Target: thiosulfate sulfurtransferase GlpE from Staphylococcaceae, possibly one domain of the full protein: MDINISQIDTVQKDDNSVIIDVRETDELELTGFLPGAVHYPMSTFNLDESSLDKDKSYYLVCKAGGRSKRVQEYMQSHGYEAHNVEGGMMEYTGPRNYIR
Starting binder, a nanobody: QVQLQESGGGLVQAGGSLRLSCAASGSIFSDADVGWYRQAPGKLRELVAAILSDGIATYADSVKGRFTISRDNAKNTVYLQMNSLKAEDTAVYYCNAEPFEGLLSVEYWGQGTQVTVSS

Modelled complex:
């Protein structure tokens, strides 16, 4: 089930959930990113040699929910539990970490 | 090759309305995510509204409730209805289309249309 970005703090507190930010690095540098998110750009996203644990629940985030939806569908078609985060960072109003 | 052309910009009084159009030279919008970005002088380009290929629309907080994005696939056109305009909405508005094949995509950008809101 997909969620809205307004619900992301519940996911951040769940030890079995992993948030993946699929934006390109320069976007994270420019705007910051969700604390605790794993960065895996859509442009290089590849499950065939994946280190991603199939026992986790994945939540995909991008700027507005479009890229992350495609990654969610790709992951789900390969047997992962994957959810899209609607609204994306565009609608996010909470704390951000920044790349140095 | 796909070309995007924005129209509908102009000068409008605060509180007024404008409708922006983005027309594509091909029938790519049925398979694409489409966004409206804006860039004010001295500011970074920001995404203000997006409509995904499945019709889900997303808005920046600053425009939510005032702007509505929609698409007409028969006309190969995406619209941005802008109501209750404020001086802060003054910017060049750009259309962006991102068709997908799996995880592969190419971005297309229009040339932009100026929106100026006078108080």
């Amino acid at each position: 089930m997909d969620i809205n970005i307004s619900q992301i703090d519940t996911v951040q507190k769940d030890d079995n959930s992993v948030i993946i930010d699929v934006r390109e690095t320069d976007e994270l540098e420019l705007t910051g990113f969700l604390p605790g998110a794993v960065h895996y750009p859509m442009s290089t996203f590849n499950l065939d040699e994946s280190s991603l644990d199939k026992d986790k629940s994945y939540y995909l985030v991008c700027k507005a929910g479009g890229r992350s939806k495609r990654v969610q569908e790709y992951m789900q078609s390969h047997g992962y539990e994957a959810h899209n985060v609607e609204g994306g960072m565009m609608e996010y109003t909470g704390p951000r970490n920044y790349i140095r | 090759q796909v070309q995007l052309q924005e129209s509908g910009g102009g000068l409008v009084q605060a509180g007024g309305s404008l409708r922006l159009s983005c027309a594509a030279s091909g029938s790519i919008f049925s398979d694409a995510d489409v966004g409206w970005y804006r860039q004010a002088p001295g500011k970074l380009r920001e995404l203000v509204a997006a409509i995904l290929s499945d019709g889900i629309a997303t808005y920046a907080d600053s425009v939510k409730g005032r702007f509505t994005i929609s698409r007409d696939n028969a006309k190969n056109t995406v619209y941005l209805q802008m109501n209750s305009l404020k001086a802060e909405d003054t910017a060049v508005y750009y259309c962006n289309a991102e068709p997908f094949e799996g995880l592969l995509s190419v971005e297309y950008w229009g040339q932009g249309t100026q929106v100026t809101v006078s108080s």

Everything here is computed rather than measured: the structures are models, and each reported effect rests on how a structure prediction model scored the interface. Residues are numbered sequentially along each chain, not by an antibody scheme.

The first trial made the substitution Glu98Gln in CDR3 of the binder. Glu98 only grazed Arg67 on a target helix. It seems that Glu98Gln, when placed in the baseline, was inconsequential for predicted binding, and the baseline stayed as it was. Gln98 made the same light contact with Arg67. The swap removes a negative charge but keeps a similar size, so the charge probably contributed little at so slight a contact.

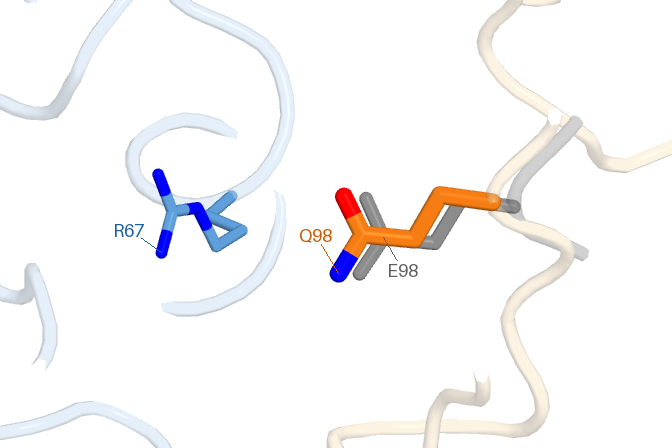
Close-up of Glu98Gln near target Arg67, with the old side chain gray, the new one orange and the target residue blue. Here and below, any dashes link polar atoms that lie close in one sampled model; some don't hold up in repeat predictions, and the text doesn't count them.

The next trial paired Glu98Tyr with Phe100Asp, both in CDR3. Glu98 brushed Arg67, while Phe100 lay against the target's Met42, Arg67 and Arg70. Glu98Tyr and Phe100Asp against the target: unfavorable, by prediction. The pair was not adopted. The model gave no trustworthy placement for either new side chain. A likely reason is that Asp100 lacks the broad nonpolar surface Phe offered Met42, but the two substitutions were not separated.

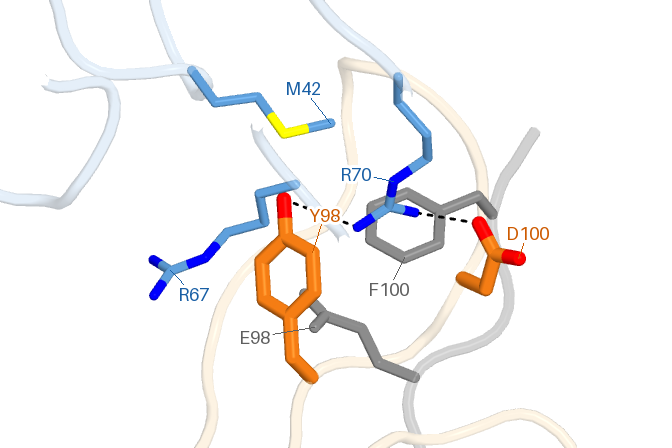
Close-up of Phe100Asp and Glu98Tyr, with target residues Met42, Arg67 and Arg70.

Asp33Asn came next, a single substitution in CDR1. Asp33 formed a salt bridge with the target's Arg70. The logged prediction for Asp33Asn was a binder likely looser than the baseline, which therefore stood. The variant's pose was too uncertain to read contacts from. Asn is close to Asp in size but carries no charge, so the loss of the ionic partner for Arg70 probably explains the result.

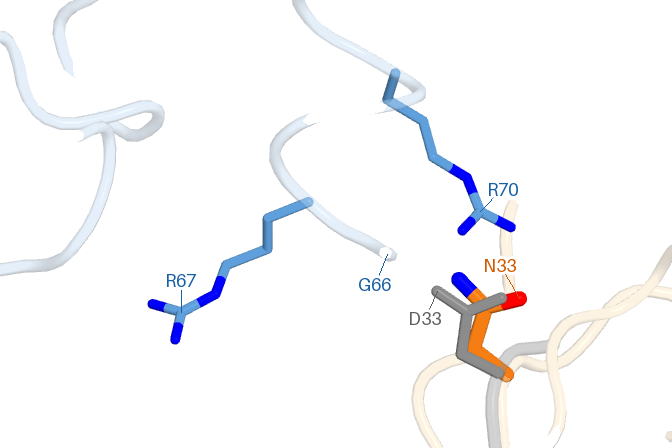
Close-up of Asp33Asn laid onto the earlier design's pose, with target residues Gly66, Arg67 and Arg70.

In CDR2, Thr58Ser was tried alone. Thr58 rested against Gly87, Met90 and Glu91 of the target. The Thr58Ser variant was predicted to bind the target more tightly than the baseline, and it became the new baseline. Ser58 kept only its contact with Glu91. Fewer contacts do not explain a gain; perhaps the smaller side chain simply sits more easily in this spot.

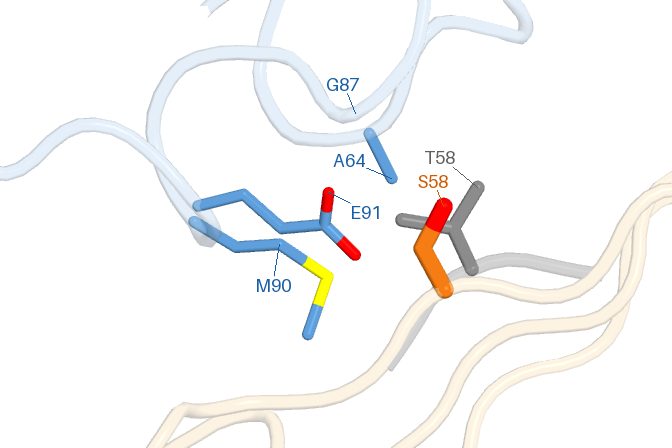
Close-up of Thr58Ser, with target residues Ala64, Gly87, Met90 and Glu91.

The next trial combined Leu103Asn and Ser105Arg in CDR3. Leu103 was packed among Met42, Arg70, Val71 and Tyr74 of the target, and Ser105 lightly touched Met42. With both substitutions, the binder was predicted to bind the target far less avidly, so neither was kept. No reliable pose emerged for the variant. Polar Asn is probably a poor replacement for Leu in a largely nonpolar contact, though Arg105 may share the blame.

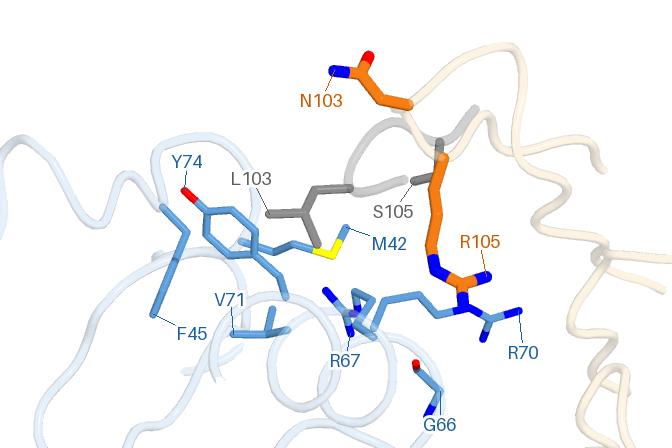
Close-up of Leu103Asn and Ser105Arg laid onto the earlier design's pose, with target residues Met42, Phe45, Gly66, Arg67, Arg70, Val71 and Tyr74.

Glu98Gln returned in the following trial, now together with Leu103Thr. Glu98 still skimmed Arg67, and Leu103 still packed against Met42, Arg70, Val71 and Tyr74. When the pair was applied, predicted contact with the target weakened greatly, and the baseline was unchanged. The model was again unsure of the variant's position. Thr is smaller and more polar than Leu, which probably cost nonpolar contact; Glu98Gln alone had made little difference in the starting design, but this trial did not isolate either change.

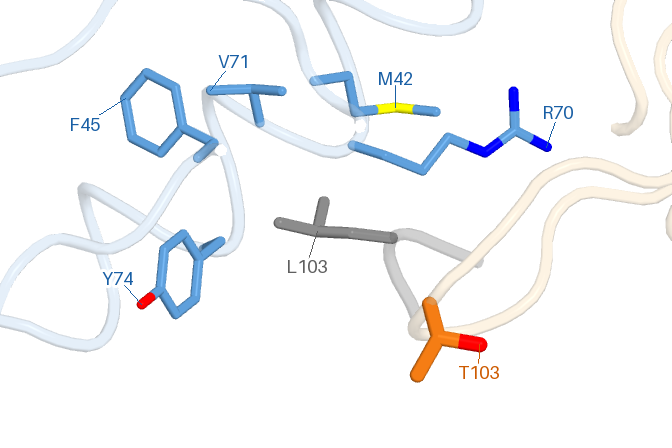
Close-up of Leu103Thr laid onto the earlier design's pose, with target residues Met42, Phe45, Arg70, Val71 and Tyr74.

Another pair was Leu52Phe in CDR2 and Ser105Asn in CDR3. Leu52 sat against the target's Gly66, and Ser105 just reached Met42. It seems that Leu52Phe with Ser105Asn, when placed in the baseline, was strongly unfavorable to predicted binding, and the pair was dropped. Its contacts could not be assigned with confidence. Phe is bulkier than Leu and may have been too large beside Gly66, but the effect of Asn105 is unknown.

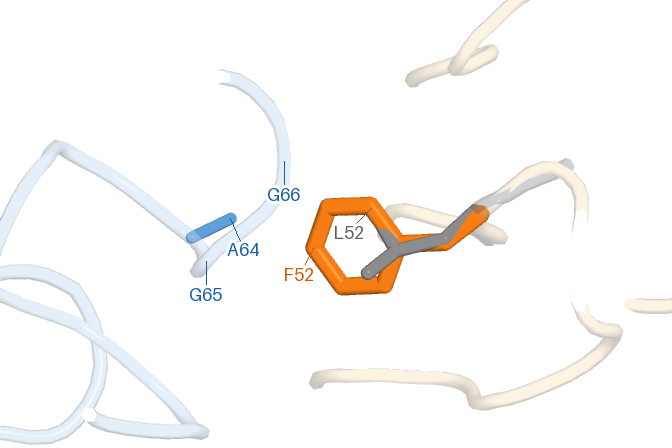
Close-up of Leu52Phe laid onto the earlier design's pose, with target residues Ala64, Gly65 and Gly66.

Asp31Ser in CDR1 was then tried with Ser58Asp in CDR2. Asp31 made a faint contact with Arg70, and Ser58 lay against Glu91. Asp31Ser and Ser58Asp against the target: highly unfavorable, by prediction. The baseline kept Asp31 and Ser58. The variant had no dependable pose. Asp58 would place a negative charge near the target's negatively charged Glu91, a likely source of repulsion, although losing the charge of Asp31 could also have hurt.

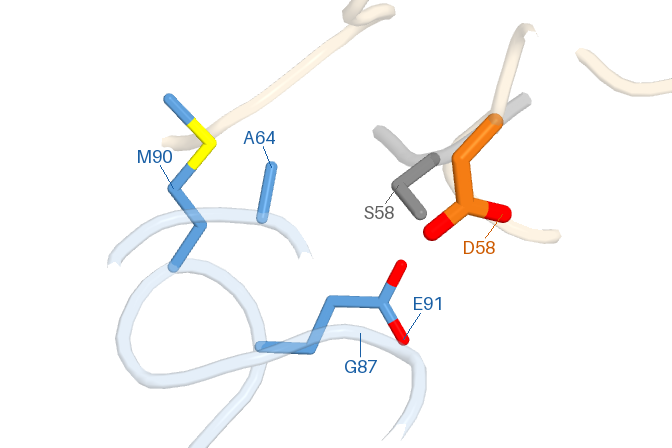
Close-up of Ser58Asp, with target residues Ala64, Gly87, Met90 and Glu91.

Pro99Ile and Val106Thr, both in CDR3, were made together. Neither Pro99 nor Val106 had a lasting contact with the target. The logged prediction for the pair was a binder likely tighter than the baseline, and both substitutions were carried forward. Ile99 and Thr106 did not contact the target steadily either. Elsewhere, the binder's Ile56 now rested on Glu86 and Leu103 also reached Phe45. The benefit may therefore be indirect, through the shape of the loop, but the contacts do not show which substitution mattered.

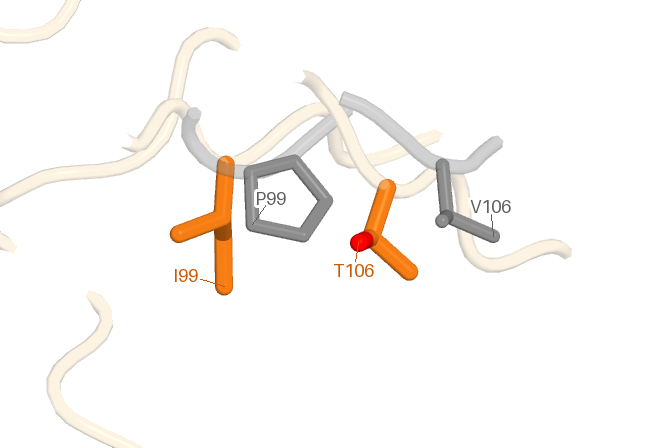
Close-up of Pro99Ile and Val106Thr, with no target residue close enough to be drawn.

The next pair was Asp31Glu in CDR1 and Gly102Glu in CDR3. Both Asp31 and Gly102 made only marginal contact with Arg70. The variant with both substitutions was predicted to bind the target more tightly than the baseline, and both became part of it. Glu31 touched Arg70 as lightly as before, whereas Glu102 now lay against Tyr74. The added side chain at 102, where Gly had none, probably supplied useful contact, though the share due to Glu31 is unknown.

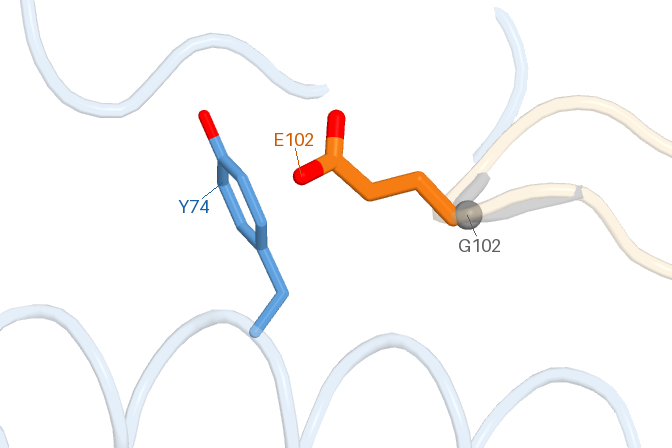
Close-up of Gly102Glu, with target residue Tyr74.

Phe100Trp was tried alone. Phe100 was in contact with Met42, Arg67 and Arg70. With Phe100Trp, the binder was predicted to bind the target far less avidly, and Phe100 was retained. Trp100 met the same three target residues, but the hydrogen bond between the binder's Ser53 and Arg70 was lost. Trp is aromatic too, but larger, and its extra bulk may have disturbed the neighboring contacts.

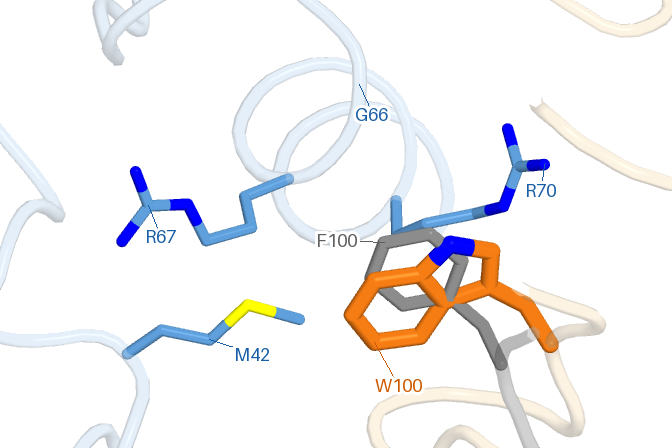
Close-up of Phe100Trp, with target residues Met42, Gly66, Arg67 and Arg70.

Leu103Phe and Ser105Gly followed as a pair. Leu103 touched Met42, Phe45, Arg70, Val71 and Tyr74, and Ser105 grazed Met42. When both were applied, predicted contact with the target weakened greatly, and the baseline remained. Phe103 kept all of Leu103's partners except Phe45, and Gly105 had no steady contact. The binder also lost Ser53's hydrogen bond to Arg70, Ala60's contact with Met90 and Glu102's with Tyr74. Phe is probably too bulky for the space Leu filled, although Gly105 may have contributed.

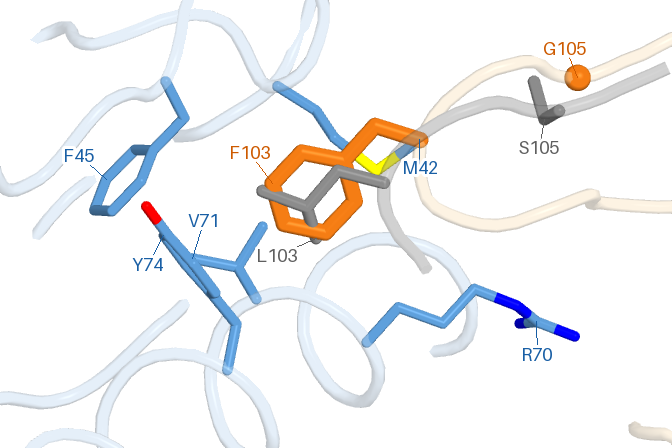
Close-up of Leu103Phe and Ser105Gly, with target residues Met42, Phe45, Arg70, Val71 and Tyr74.

Tyr59Trp in CDR2 was combined with Glu98Asp in CDR3. The backbone of Tyr59 hydrogen-bonded to Glu91, and Glu98 brushed Arg67. It seems that this pair, when placed in the baseline, was unfavorable to predicted binding, and it was not carried forward. Trp59 kept the backbone hydrogen bond, while Asp98, with its shorter side chain, no longer held any steady contact. The salt bridge between the binder's Lys64 and Glu91 also disappeared, which may account for part of the loss; the trial cannot say which substitution caused it.

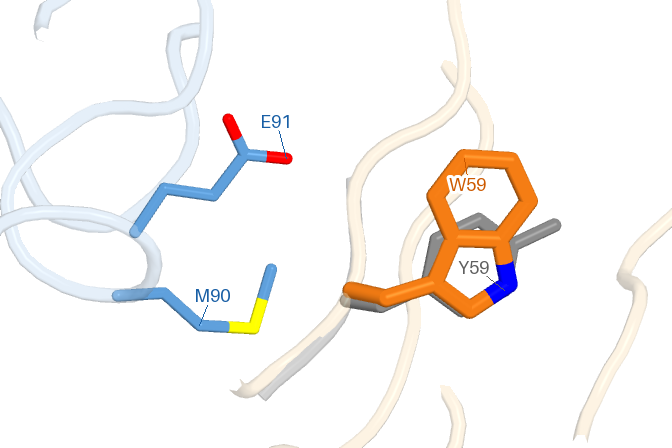
Close-up of Tyr59Trp, with target residues Met90 and Glu91.

Ile56Val in CDR2 was tried with Ser105His in CDR3. Ile56 rested on Glu86, and Ser105 lightly touched Met42. Ile56Val and Ser105His against the target: unfavorable, by prediction. The baseline kept Ile56 and Ser105. Val56 only skimmed Glu86, and His105 made slight contact with Met42 and Arg67. Ala60's contact with Met90 and Lys64's salt bridge with Glu91 were gone. Val is smaller than Ile, which probably explains the thinner contact at Glu86, but not necessarily the whole result.

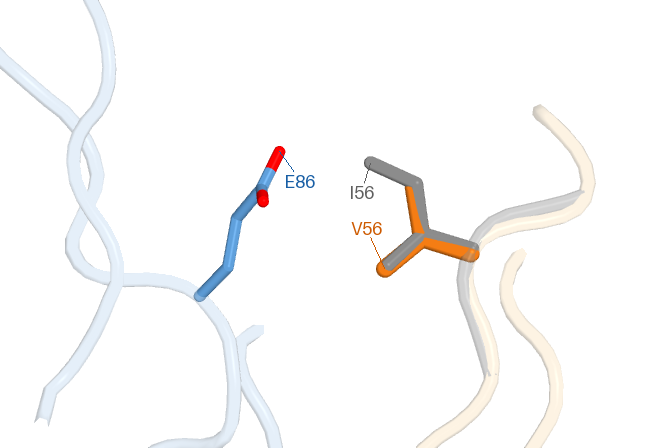
Close-up of Ile56Val, with target residue Glu86.

Phe100Leu was a single substitution at the position that lay against Met42, Arg67 and Arg70. The logged prediction for Phe100Leu was a binder likely much looser than the baseline, so Phe100 stayed. Leu100 touched Gly66, Arg67 and Arg70, and its backbone hydrogen-bonded to Arg70. Glu98 gained a salt bridge with Arg67, but Asp33's salt bridge and Ser53's hydrogen bond with Arg70 were lost, as was Ala60's contact with Met90. Leu is nonpolar but not aromatic and has less surface, so it probably could not replace Phe against Met42.

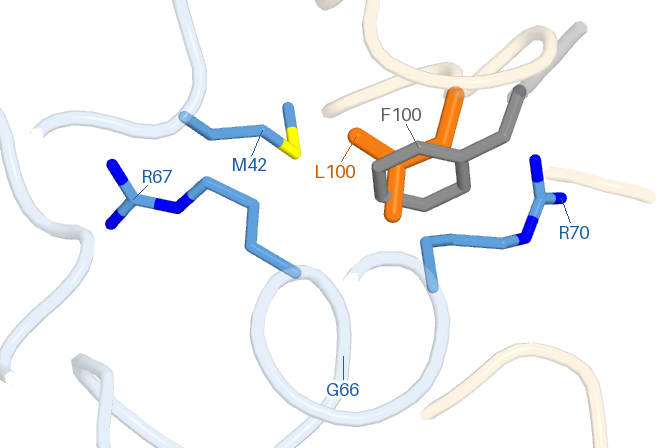
Close-up of Phe100Leu, with target residues Met42, Gly66, Arg67 and Arg70.

Asp33Glu in CDR1 was paired with Leu103Ser in CDR3. Asp33 formed its salt bridge with Arg70, and Leu103 packed against Met42, Phe45, Arg70, Val71 and Tyr74. The double variant was predicted to bind the target far less tightly than the baseline, which was left unchanged. Glu33 paired with Lys63 instead and hydrogen-bonded to the backbone of Gly66, while Ser103 barely met Met42 and Ser43. Glu98 gained salt bridges with Lys63 and Arg67, yet contacts from Leu52, Ser53 and Ile56 were lost. Small, polar Ser probably gave up most of Leu's nonpolar contact, but the longer Glu33 may also have shifted the interface.

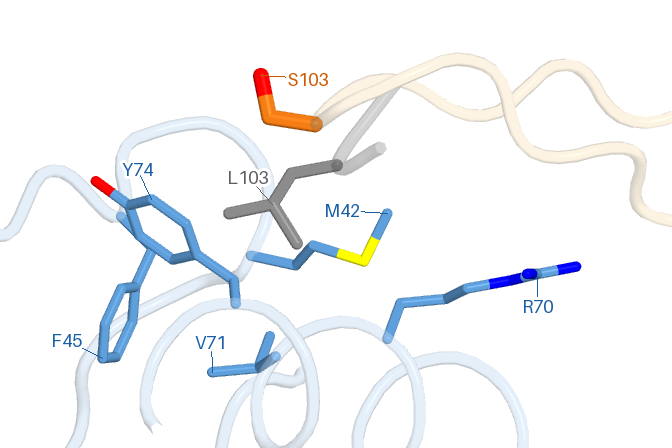
Close-up of Leu103Ser, with target residues Met42, Phe45, Arg70, Val71 and Tyr74.

The overall best was the baseline carrying Asp31Glu, Thr58Ser, Pro99Ile, Gly102Glu and Val106Thr, predicted to bind far better than the starting design: QVQLQESGGGLVQAGGSLRLSCAASGSIFSEADVGWYRQAPGKLRELVAAILSDGIASYADSVKGRFTISRDNAKNTVYLQMNSLKAEDTAVYYCNAEIFEELLSTEYWGQGTQVTVSS

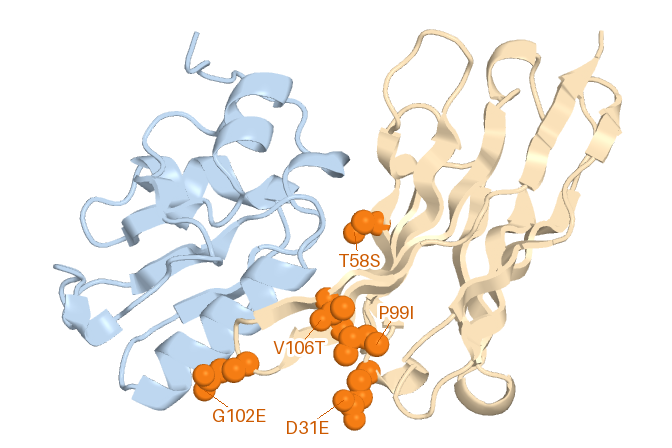
The whole final complex, with the target pale blue, the binder pale orange and the side chains that differ from the start shown as orange spheres.

The predictions favor a binder that sets a nonpolar CDR3 core against this target and surrounds it with matched polar contacts. Position 100 wanted Phe: Trp and Leu each failed alone, and Asp failed alongside another change. Position 103 favored Leu, touching Met42, Phe45, Val71 and Tyr74; Asn, Thr, Ser and Phe all did far worse there, though always with a second substitution. Arg70 called for a negative charge at position 33, where Asp outperformed Asn; Glu was tried only beside Leu103Ser, so its own effect is unclear. Ser53 added a hydrogen bond to Arg70 in the best design.

Near Glu91, the predictions favored a small, uncharged Ser at position 58, and an acid there is best avoided, with the caution that Asp58 was tested only with Asp31Ser. Lys64 offered Glu91 a fitting positive charge, but was never varied. Leu52 beside Gly66 and Ile56 beside Glu86 are sensible to keep, although their replacements were tested only in pairs. Glu102 against Tyr74 looked useful, as did Ile99 and Thr106 away from the contact surface, but each arrived with a partner and its own share remains open.